Antibody Fv variants against an Asaia UPF0033 domain-containing protein

Target sequence: MSVQIIDITDKTCPMTTVYVRLALDRSQIGQDLVVLLRGEETRRNVLTLLETLGQKAEWEVAENPVESDYRIALCKS

Starting Fv, VH and VL: VH: QITLKESGPTLVKPTQTLTLTCTFSGFDVSKSIWRASWIRQPPGKALEWLASINFNDKKYYNPSLKSRLTVTKDTSKNQVVLTMTNMDPVDTATYYCARLLLTIIRYWGQGTLVTVSS VL: DIQMTQSPSSLSTSVGDRVTITCRASQDIDNYLAWYQQKPGKAPKLLIYDATILRSGVASRFSGSGSGTDFTFTISSLQPEDVATYFCQQYDENPYTFGQGTKLEIK

A model of the two together, with the target as the first chain:
């Protein structure tokens, strides 16, 4: 599988960023990852976490809103 | 608005080396996780993936063409460059650059037709 | 390499008709499949990715289904502007490969 999904749509603060950090720590350098999430505050918190960890990322409004509100894409570096 | 534009020669003689440049705009190349691909389409035939390059300089080549292909980037110019050696009339095609988010092609350039003939 | 086989290779039908195009992968590609529309002289346009997800701004008459090896692209009610060639593409593994295309025309 070429992309790992980190689904935090059912998580609330602080478990949102905790879960992302744990999944990121377990992934290999070069792994493509997508975080699925709900809420603007969660999006900002996850992006801040990723920036703090030196991870480049992009986000978009999810095109399948049943799945999530937002998607954050990164390639672990 | 993200855009891509291919540039380079439209006519190449057999055995010559083709160099095509893709110039992209509308995103911050220093902060993005962009990937670029080169894809060609011979007249009336299926699309064929040639090569890709990631923002972190990782490169991928179609194994059937790898000995003939080189892909590089120049982030200061917002450019990706494809070089293809030993061109042949069967390489006549429209050459596209494309921008991906991870593995999915989101944006295509308009394409440039390259004709290989004497 | 993963081979992508589309059928039919061409199709001629009437405005308002339901159009179905199929794509078969030579091995299990999960849902890593995209559908493109290409009009003459133009670059392909992404319509559907991950087999079923309609790209933002794409008309709701377009849909995709399937997983594994068998995939279907549907236009629920053909419109005149849908005359084009349609391609599937797998992105499960390199080299990424495309179907040969289905040319869609109106009678």
């Amino acid at each position: 599988m070429s992309v790992q999904i980190i689904d935090i749509t059912d998580k609330t603060c602080p478990m949102t960023t905790v879960y992302v950090r744990l999944a990121l720590d377990r992934s290999q350098i070069g792994q493509d990852l997508v975080v699925l999430l709900r809420g603007e505050e969660t999006r900002r918190n996850v992006l801040t976490l990723l920036e703090t960890l030196g991870q480049k990322a992009e986000w978009e409004v999810a095109e399948n809103p049943v799945e999530s509100d937002y998607r954050i894409a990164l390639c672990k570096s | 608005q993200i855009t891509l534009k291919e540039s380079g020669p439209t006519l190449v003689k057999p055995t010559q080396t083709l160099t095509l440049t893709c110039t992209f705009s509308g995103f911050d190349v220093s902060k993005s996780i962009w990937r670029a691909s080169w894809i060609r389409q011979p007249p009336g035939k299926a699309l064929e993936w040639l090569a890709s390059i990631n923002f972190n300089d990782k490169k991928y080549y179609n194994p059937s063409l790898k000995s003939r292909l080189t892909v590089t980037k120049d982030t200061s110019k917002n450019q990706v460059v494809l070089t293809m050696t030993n061109m042949d009339p069967v390489d006549t095609a429209t050459y596209y650059c494309a921008r991906l988010l991870l593995t999915i092609i989101r944006y295509w350039g308009q394409g440039t037709l390259v004709t290989v003939s004497s | 390499d993963i081979q992508m086989t589309q059928s039919p290779s061409s199709l001629s039908t009437s405005v308002g008709d339901r159009v179905t195009i199929t794509c078969r992968a030579s091995q299990d590609i999960d849902n890593y499949l995209a559908w493109y529309q290409q009009k003459p002289g133009k670059a392909p346009k992404l319509l559907i990715y991950d087999a079923t997800i309609l790209r933002s701004g794409v008309a709701s008459r377009f849909s995709g289904s399937g997983s594994g090896t068998d995939f279907t692209f549907t236009i629920s009610s053909l419109q005149p502007e849908d005359v084009a060639t349609y391609f599937c593409q797998q992105y499960d593994e390199n080299p990424y490969t495309f179907g040969q295309g289905t040319k869609l025309e109106i009678k």

The site is mostly strands and adjoining loops, with acidic target residues D32, E58, E60 and E63 near nonpolar V34, A73 and L74 and basic K56 and R71. Binder residues are marked VH or VL, and unmarked residues belong to the target. Numbering is sequential along each chain. All structures and binding effects are computed rather than measured.

Round 1 tests VH R35W + VL R55Q. VH R35 forms a salt bridge with D32, and VL R55 grazes E63. In silico, affinity falls far below that of the start, which remains the working design. No reliable pose emerges. Losing the D32 charge pair may matter, but the substitutions are not separated.

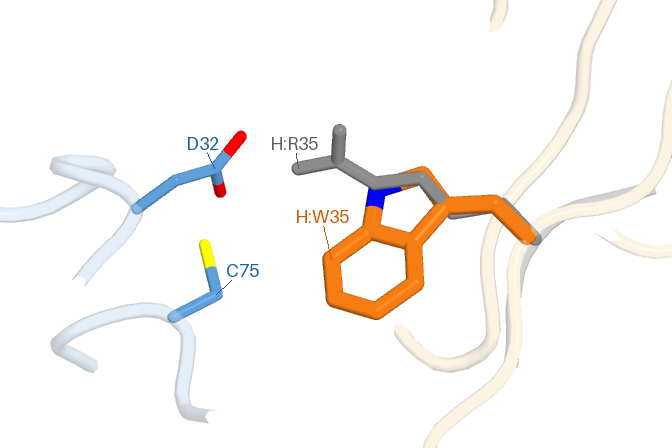
VH R35W overlaid on the earlier pose near D32 and C75, with the old side chain gray, the new one orange and target residues blue. In every panel, a dashed line is a polar contact in that particular model; the text follows the consensus of the predictions, so the two can differ.

Round 2 tests VL Y49R. This framework tyrosine lies against E63 and hydrogen-bonds to it. Note on this substitution: predicted binding drops sharply. The variant cannot be placed with confidence. Arginine could complement the nearby acids, so the result suggests that charge cannot replace the ring's fit.

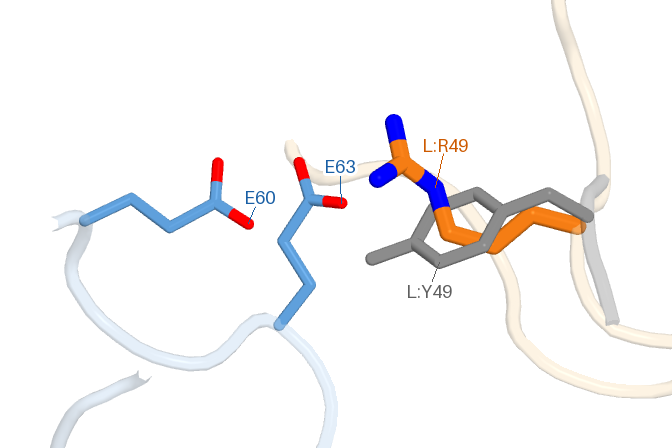
VL Y49R overlaid on the earlier pose near E60 and E63.

Round 3 tests VL R55Q + S56N. VL R55 grazes E63, while VL S56 rests against it and makes a backbone hydrogen bond. Applied to this binder, the pair is predicted to be highly detrimental. There is no dependable pose, though a disturbed fit around E63 is plausible.

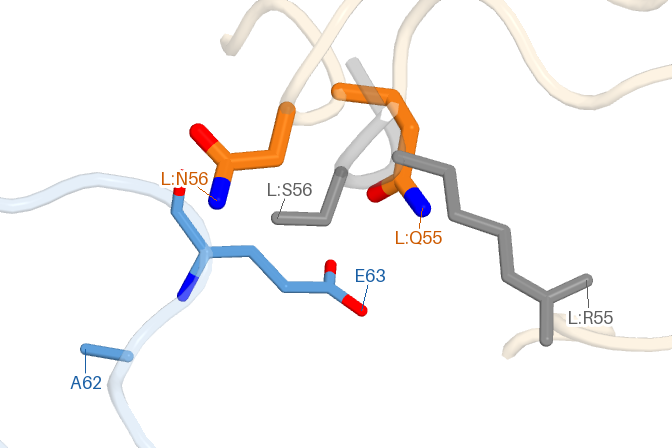
VL R55Q + S56N beside A62 and E63.

Round 4 tests VH L101W + VL N94Y. VH L101 contacts A73, and VL N94 has no steady partner. With both installed, the Fv is expected to be a better binder, and it becomes the working design. VH W101 covers E60 as well as A73, although VH R106 loses its E63 salt bridge. VL Y94 makes no steady contact, so the broad indole may explain the gain, but neither change is isolated.

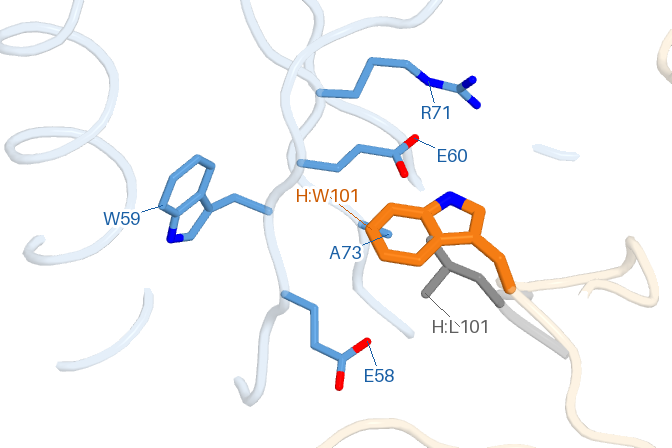
VH L101W among E58, E60, R71 and A73.

Round 5 tests VH S32I + VL R55G. In the working design, VH S32 skims K56 and E58, and VL R55 forms a salt bridge with E63. The mutant is classed as affinity-reducing in the prediction. Neither new residue holds a contact, though VL Y32 reaches M1. The lost charge pair may contribute.

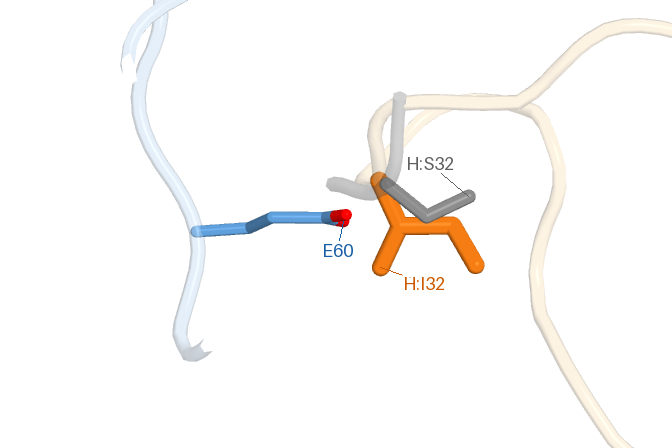
VH S32I near E60, with the old binder overlaid on the new pose.

Round 6 tests VH R106K. The arginine pairs with E60 but lies near the like charge of R71. The model says lysine strengthens the interface, and it is carried forward. VH K106 bridges both E60 and E63, still near R71. VL Y49 gains a hydrogen bond to R71, VL D92 gains one to the M1 backbone, and VL Y32 contacts M1. The smaller charged group probably fits this mixed-charge patch better.

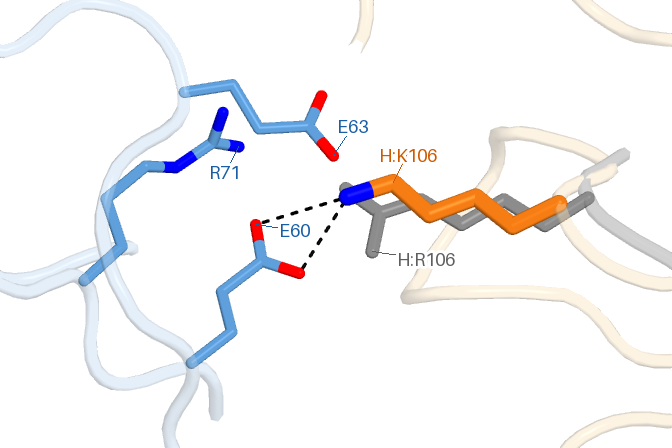
VH R106K among E60, E63 and R71.

Round 7 tests VH K106Y + VL Y96V. The lysine pairs with E60 and E63, and VL Y96 rests on M1. Computed affinity declines steeply relative to the working design. No trustworthy pose results. Removing the charge and shrinking the M1 contact could both be costly.

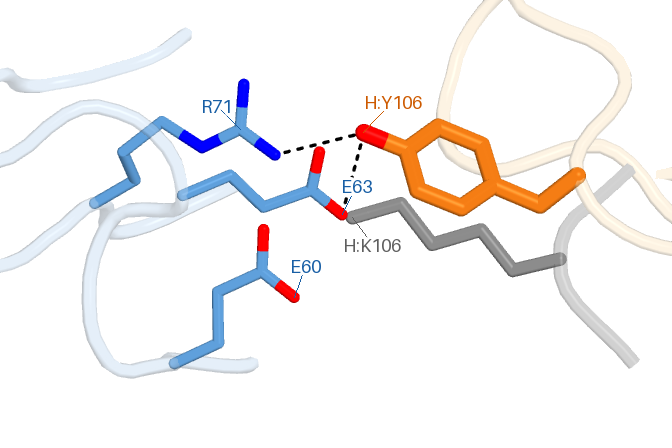
VH K106Y beside E60, E63 and R71.

Round 8 tests VL R55G alone. Here the arginine only brushes E63. Note on this variant: modelled binding goes down. Glycine also brushes E63, so the contacts do not explain the loss. Longer-range attraction or loop stability may be involved.

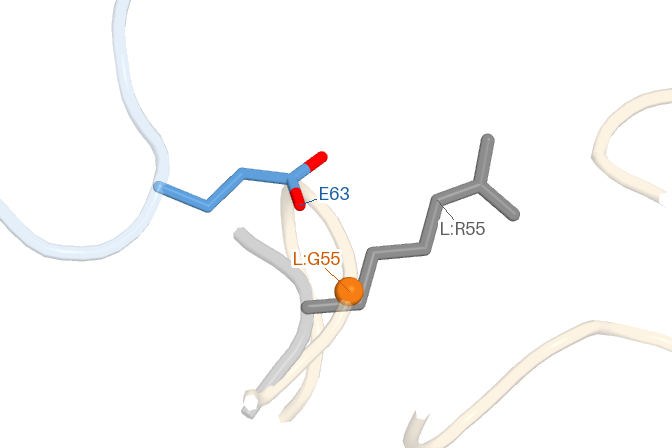
VL R55G beside E63.

Round 9 tests VH S30E + I33P in CDR-H1. VH S30 has a backbone hydrogen bond to K56, and VH I33 lies against K56, E58, A73 and L74. The pair is predicted to benefit binding and joins the working design. VH E30 keeps the backbone bond, VH P33 sits on K56, A57 and E58, and VL S56 loses its packing against E63. Proline may stiffen the loop and glutamate may attract K56, but their shares are unknown.

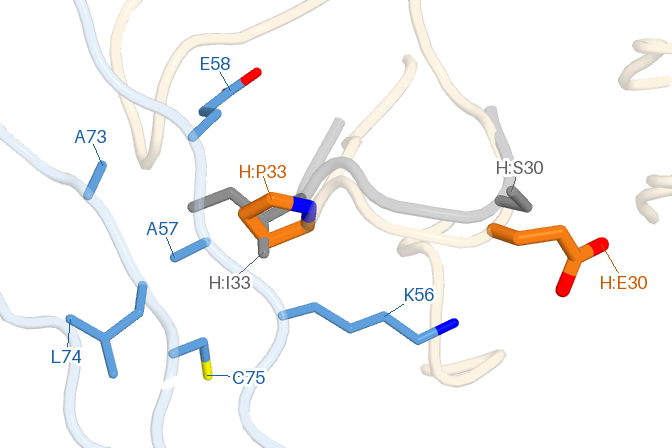
VH S30E + I33P near K56, A57, E58, A73 and L74.

Round 10 tests VH E30A + W101F. VH E30 bonds to K56 through its backbone, and VH W101 now spans V34, E58, E60, R71 and A73. With these installed, the Fv is expected to be an inferior binder. The backbone bond survives and VH K106 regains an E63 salt bridge, but VH F101 misses V34 and R71. The smaller ring's reduced coverage is a likely cost.

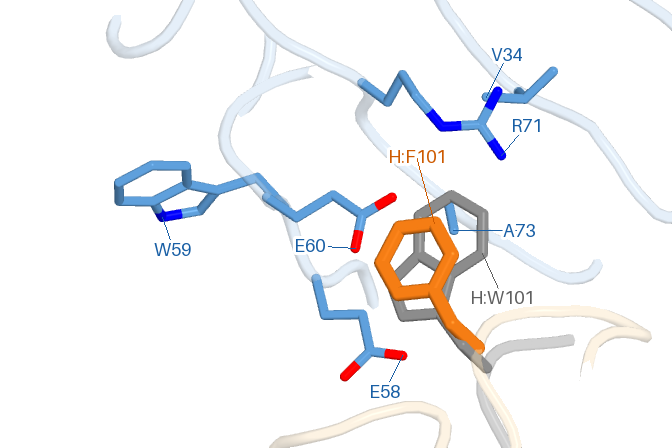
VH W101F among V34, E58, E60, R71 and A73.

Round 11 tests VH S32Q + VL S56Y. VH S32 skims K56 and E58, and VL S56 has a backbone hydrogen bond to E63. The computed classification is roughly affinity-neutral, and the working design stays. VH Q32 settles against E58, while VL Y56 only grazes E63. A gain and a loss may cancel, or both may matter little.

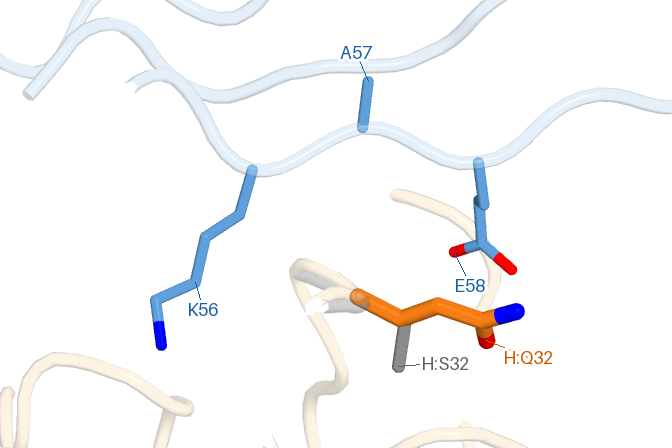
VH S32Q beside K56, A57 and E58.

Round 12 tests VH W101R + VL Y49K. The tryptophan covers the patch around V34 and A73, while the tyrosine contacts E63 and hydrogen-bonds to R71. The model says the pair greatly weakens the interface. Yet VH R101 forms salt bridges with E58 and E60, and VL K49 with E60 and E63. These apparently cannot repay the lost aromatic packing, the cost of desolvating charges and the closeness of VL K49 to R71.

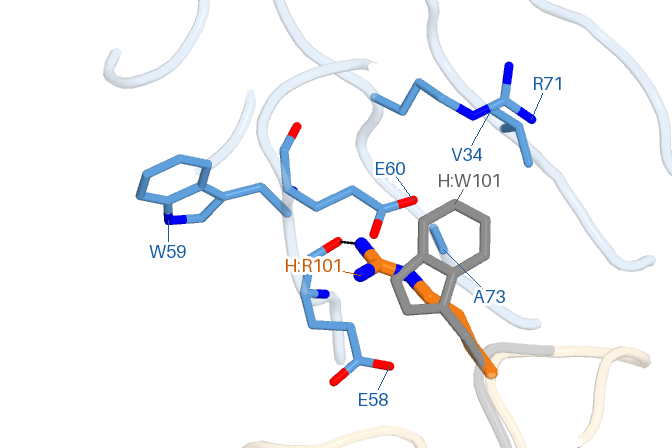
VH W101R among V34, E58, E60, R71 and A73.

Round 13 tests VH E30Q + P33H. VH E30 has its backbone bond to K56, and VH P33 contacts K56, A57 and E58. In silico, affinity falls far below the working design's. VH Q30 keeps the bond. VH H33 leaves E58, reaches L74 and hydrogen-bonds to the C75 backbone. The contacts hardly explain so large a drop, which may reflect lost rigidity or charge.

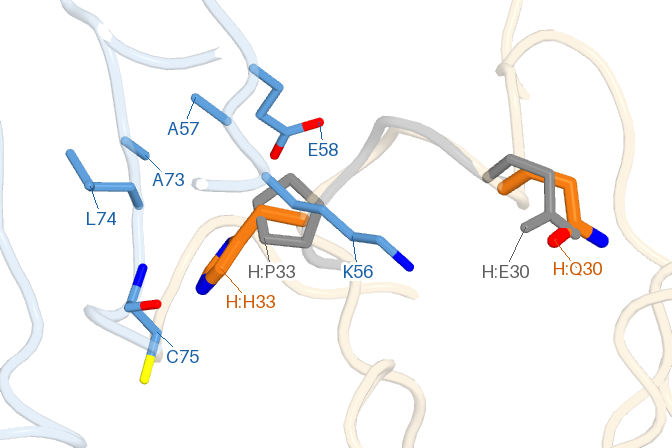
VH E30Q + P33H near K56, A57, E58, L74 and C75.

Round 14 tests VH W101Y + L102W in CDR-H3. VH W101 lies across the strands, and VH L102 contacts D32 and A73. Note on this pair: predicted binding goes down steeply. No pose is reliable. Tyrosine may cover too little at one position while tryptophan crowds the next.

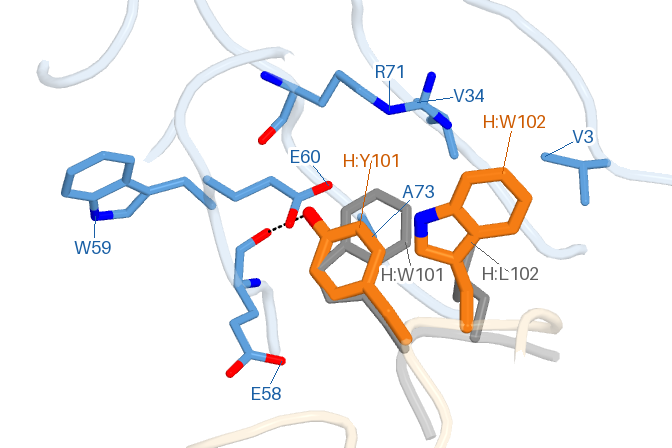
VH W101Y + L102W near V3, V34, E60, R71 and A73.

Round 15 tests VH K106N + VL Y32W. The lysine pairs with E60 near R71, and VL Y32 lightly touches M1, S2 and V3. These substitutions are predicted to be very detrimental to binding. Neither new residue has a steady contact. As in round 7, the result fits a need for positive charge at VH 106 without isolating it.

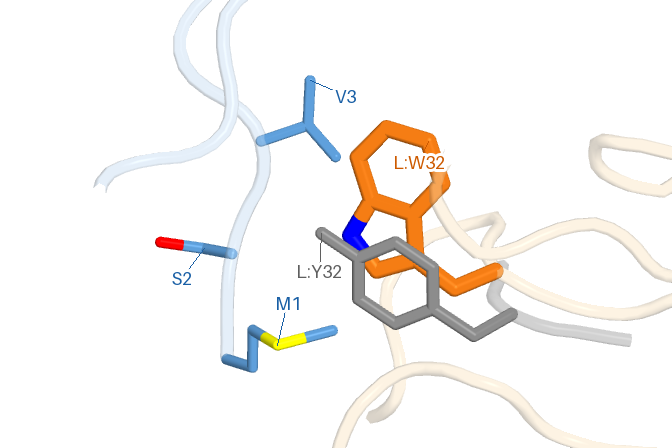
VL Y32W beside M1, S2 and V3.

Round 16 tests VH S32F + L102R. The serine skims K56 and E58, and the leucine rests on D32 and A73. With both installed, the Fv is expected to bind less well. VH F32 meets E58, and VH R102 trades A73 for V3, touching D32 without a salt bridge. VL Y32 and VL Y91 gain contacts at the target's N-terminus, but VH F55 loses C75 and VH W101 loses E58. The bulkier residues may shift the fit.

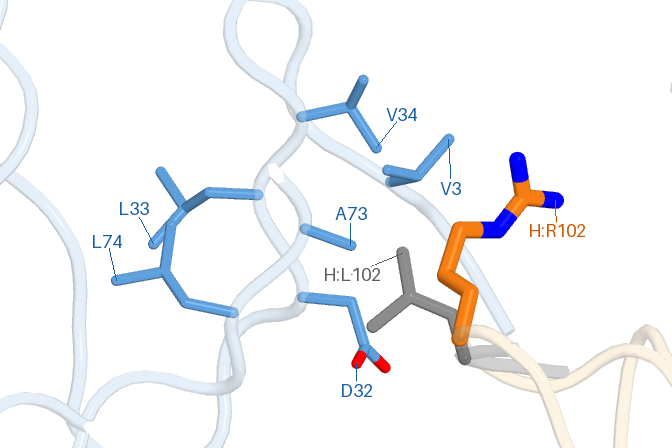
VH L102R near V3, D32, V34 and A73.

The best design overall comes from round 9 and carries VH S30E + I33P + L101W + R106K with VL N94Y. Its modelled interface is confident, and its predicted binding is far better than the start's.

Final Fv: VH: QITLKESGPTLVKPTQTLTLTCTFSGFDVEKSPWRASWIRQPPGKALEWLASINFNDKKYYNPSLKSRLTVTKDTSKNQVVLTMTNMDPVDTATYYCARLWLTIIKYWGQGTLVTVSS VL: DIQMTQSPSSLSTSVGDRVTITCRASQDIDNYLAWYQQKPGKAPKLLIYDATILRSGVASRFSGSGSGTDFTFTISSLQPEDVATYFCQQYDEYPYTFGQGTKLEIK

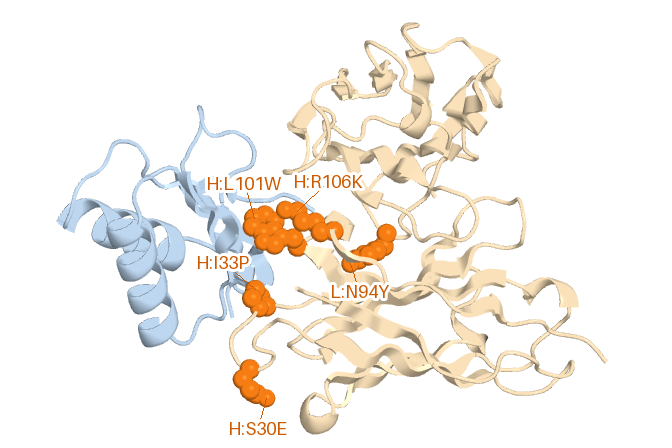
The final complex, with the target pale blue, the binder pale orange and side chains that differ from the start as orange spheres.

The predictions favor broad packing on the strands, bordered by well-placed positive charges. Tryptophan at VH 101 spans V34, E58, E60, R71 and A73, with leucine at VH 102 beside it. VH R35, VH R99 and VH K106 pair with D32, E58 and E60 respectively, and lysine is preferred over arginine at VH 106. Around K56, VH E30 and VH P33 are favored as a pair, alongside VH F55. Near E63, the preference is for tyrosine at VL 49 and arginine at VL 55, while VL D92, VL Y94 and VH T103 meet M1.

The predictions disfavor trading the interface aromatics for more positive charge, even beside these acidic residues. Variants that remove the charge at VH 35 or VH 106, shrink the VH 101 ring or enlarge VH 102 also fare worse in the model, though that evidence comes from paired substitutions.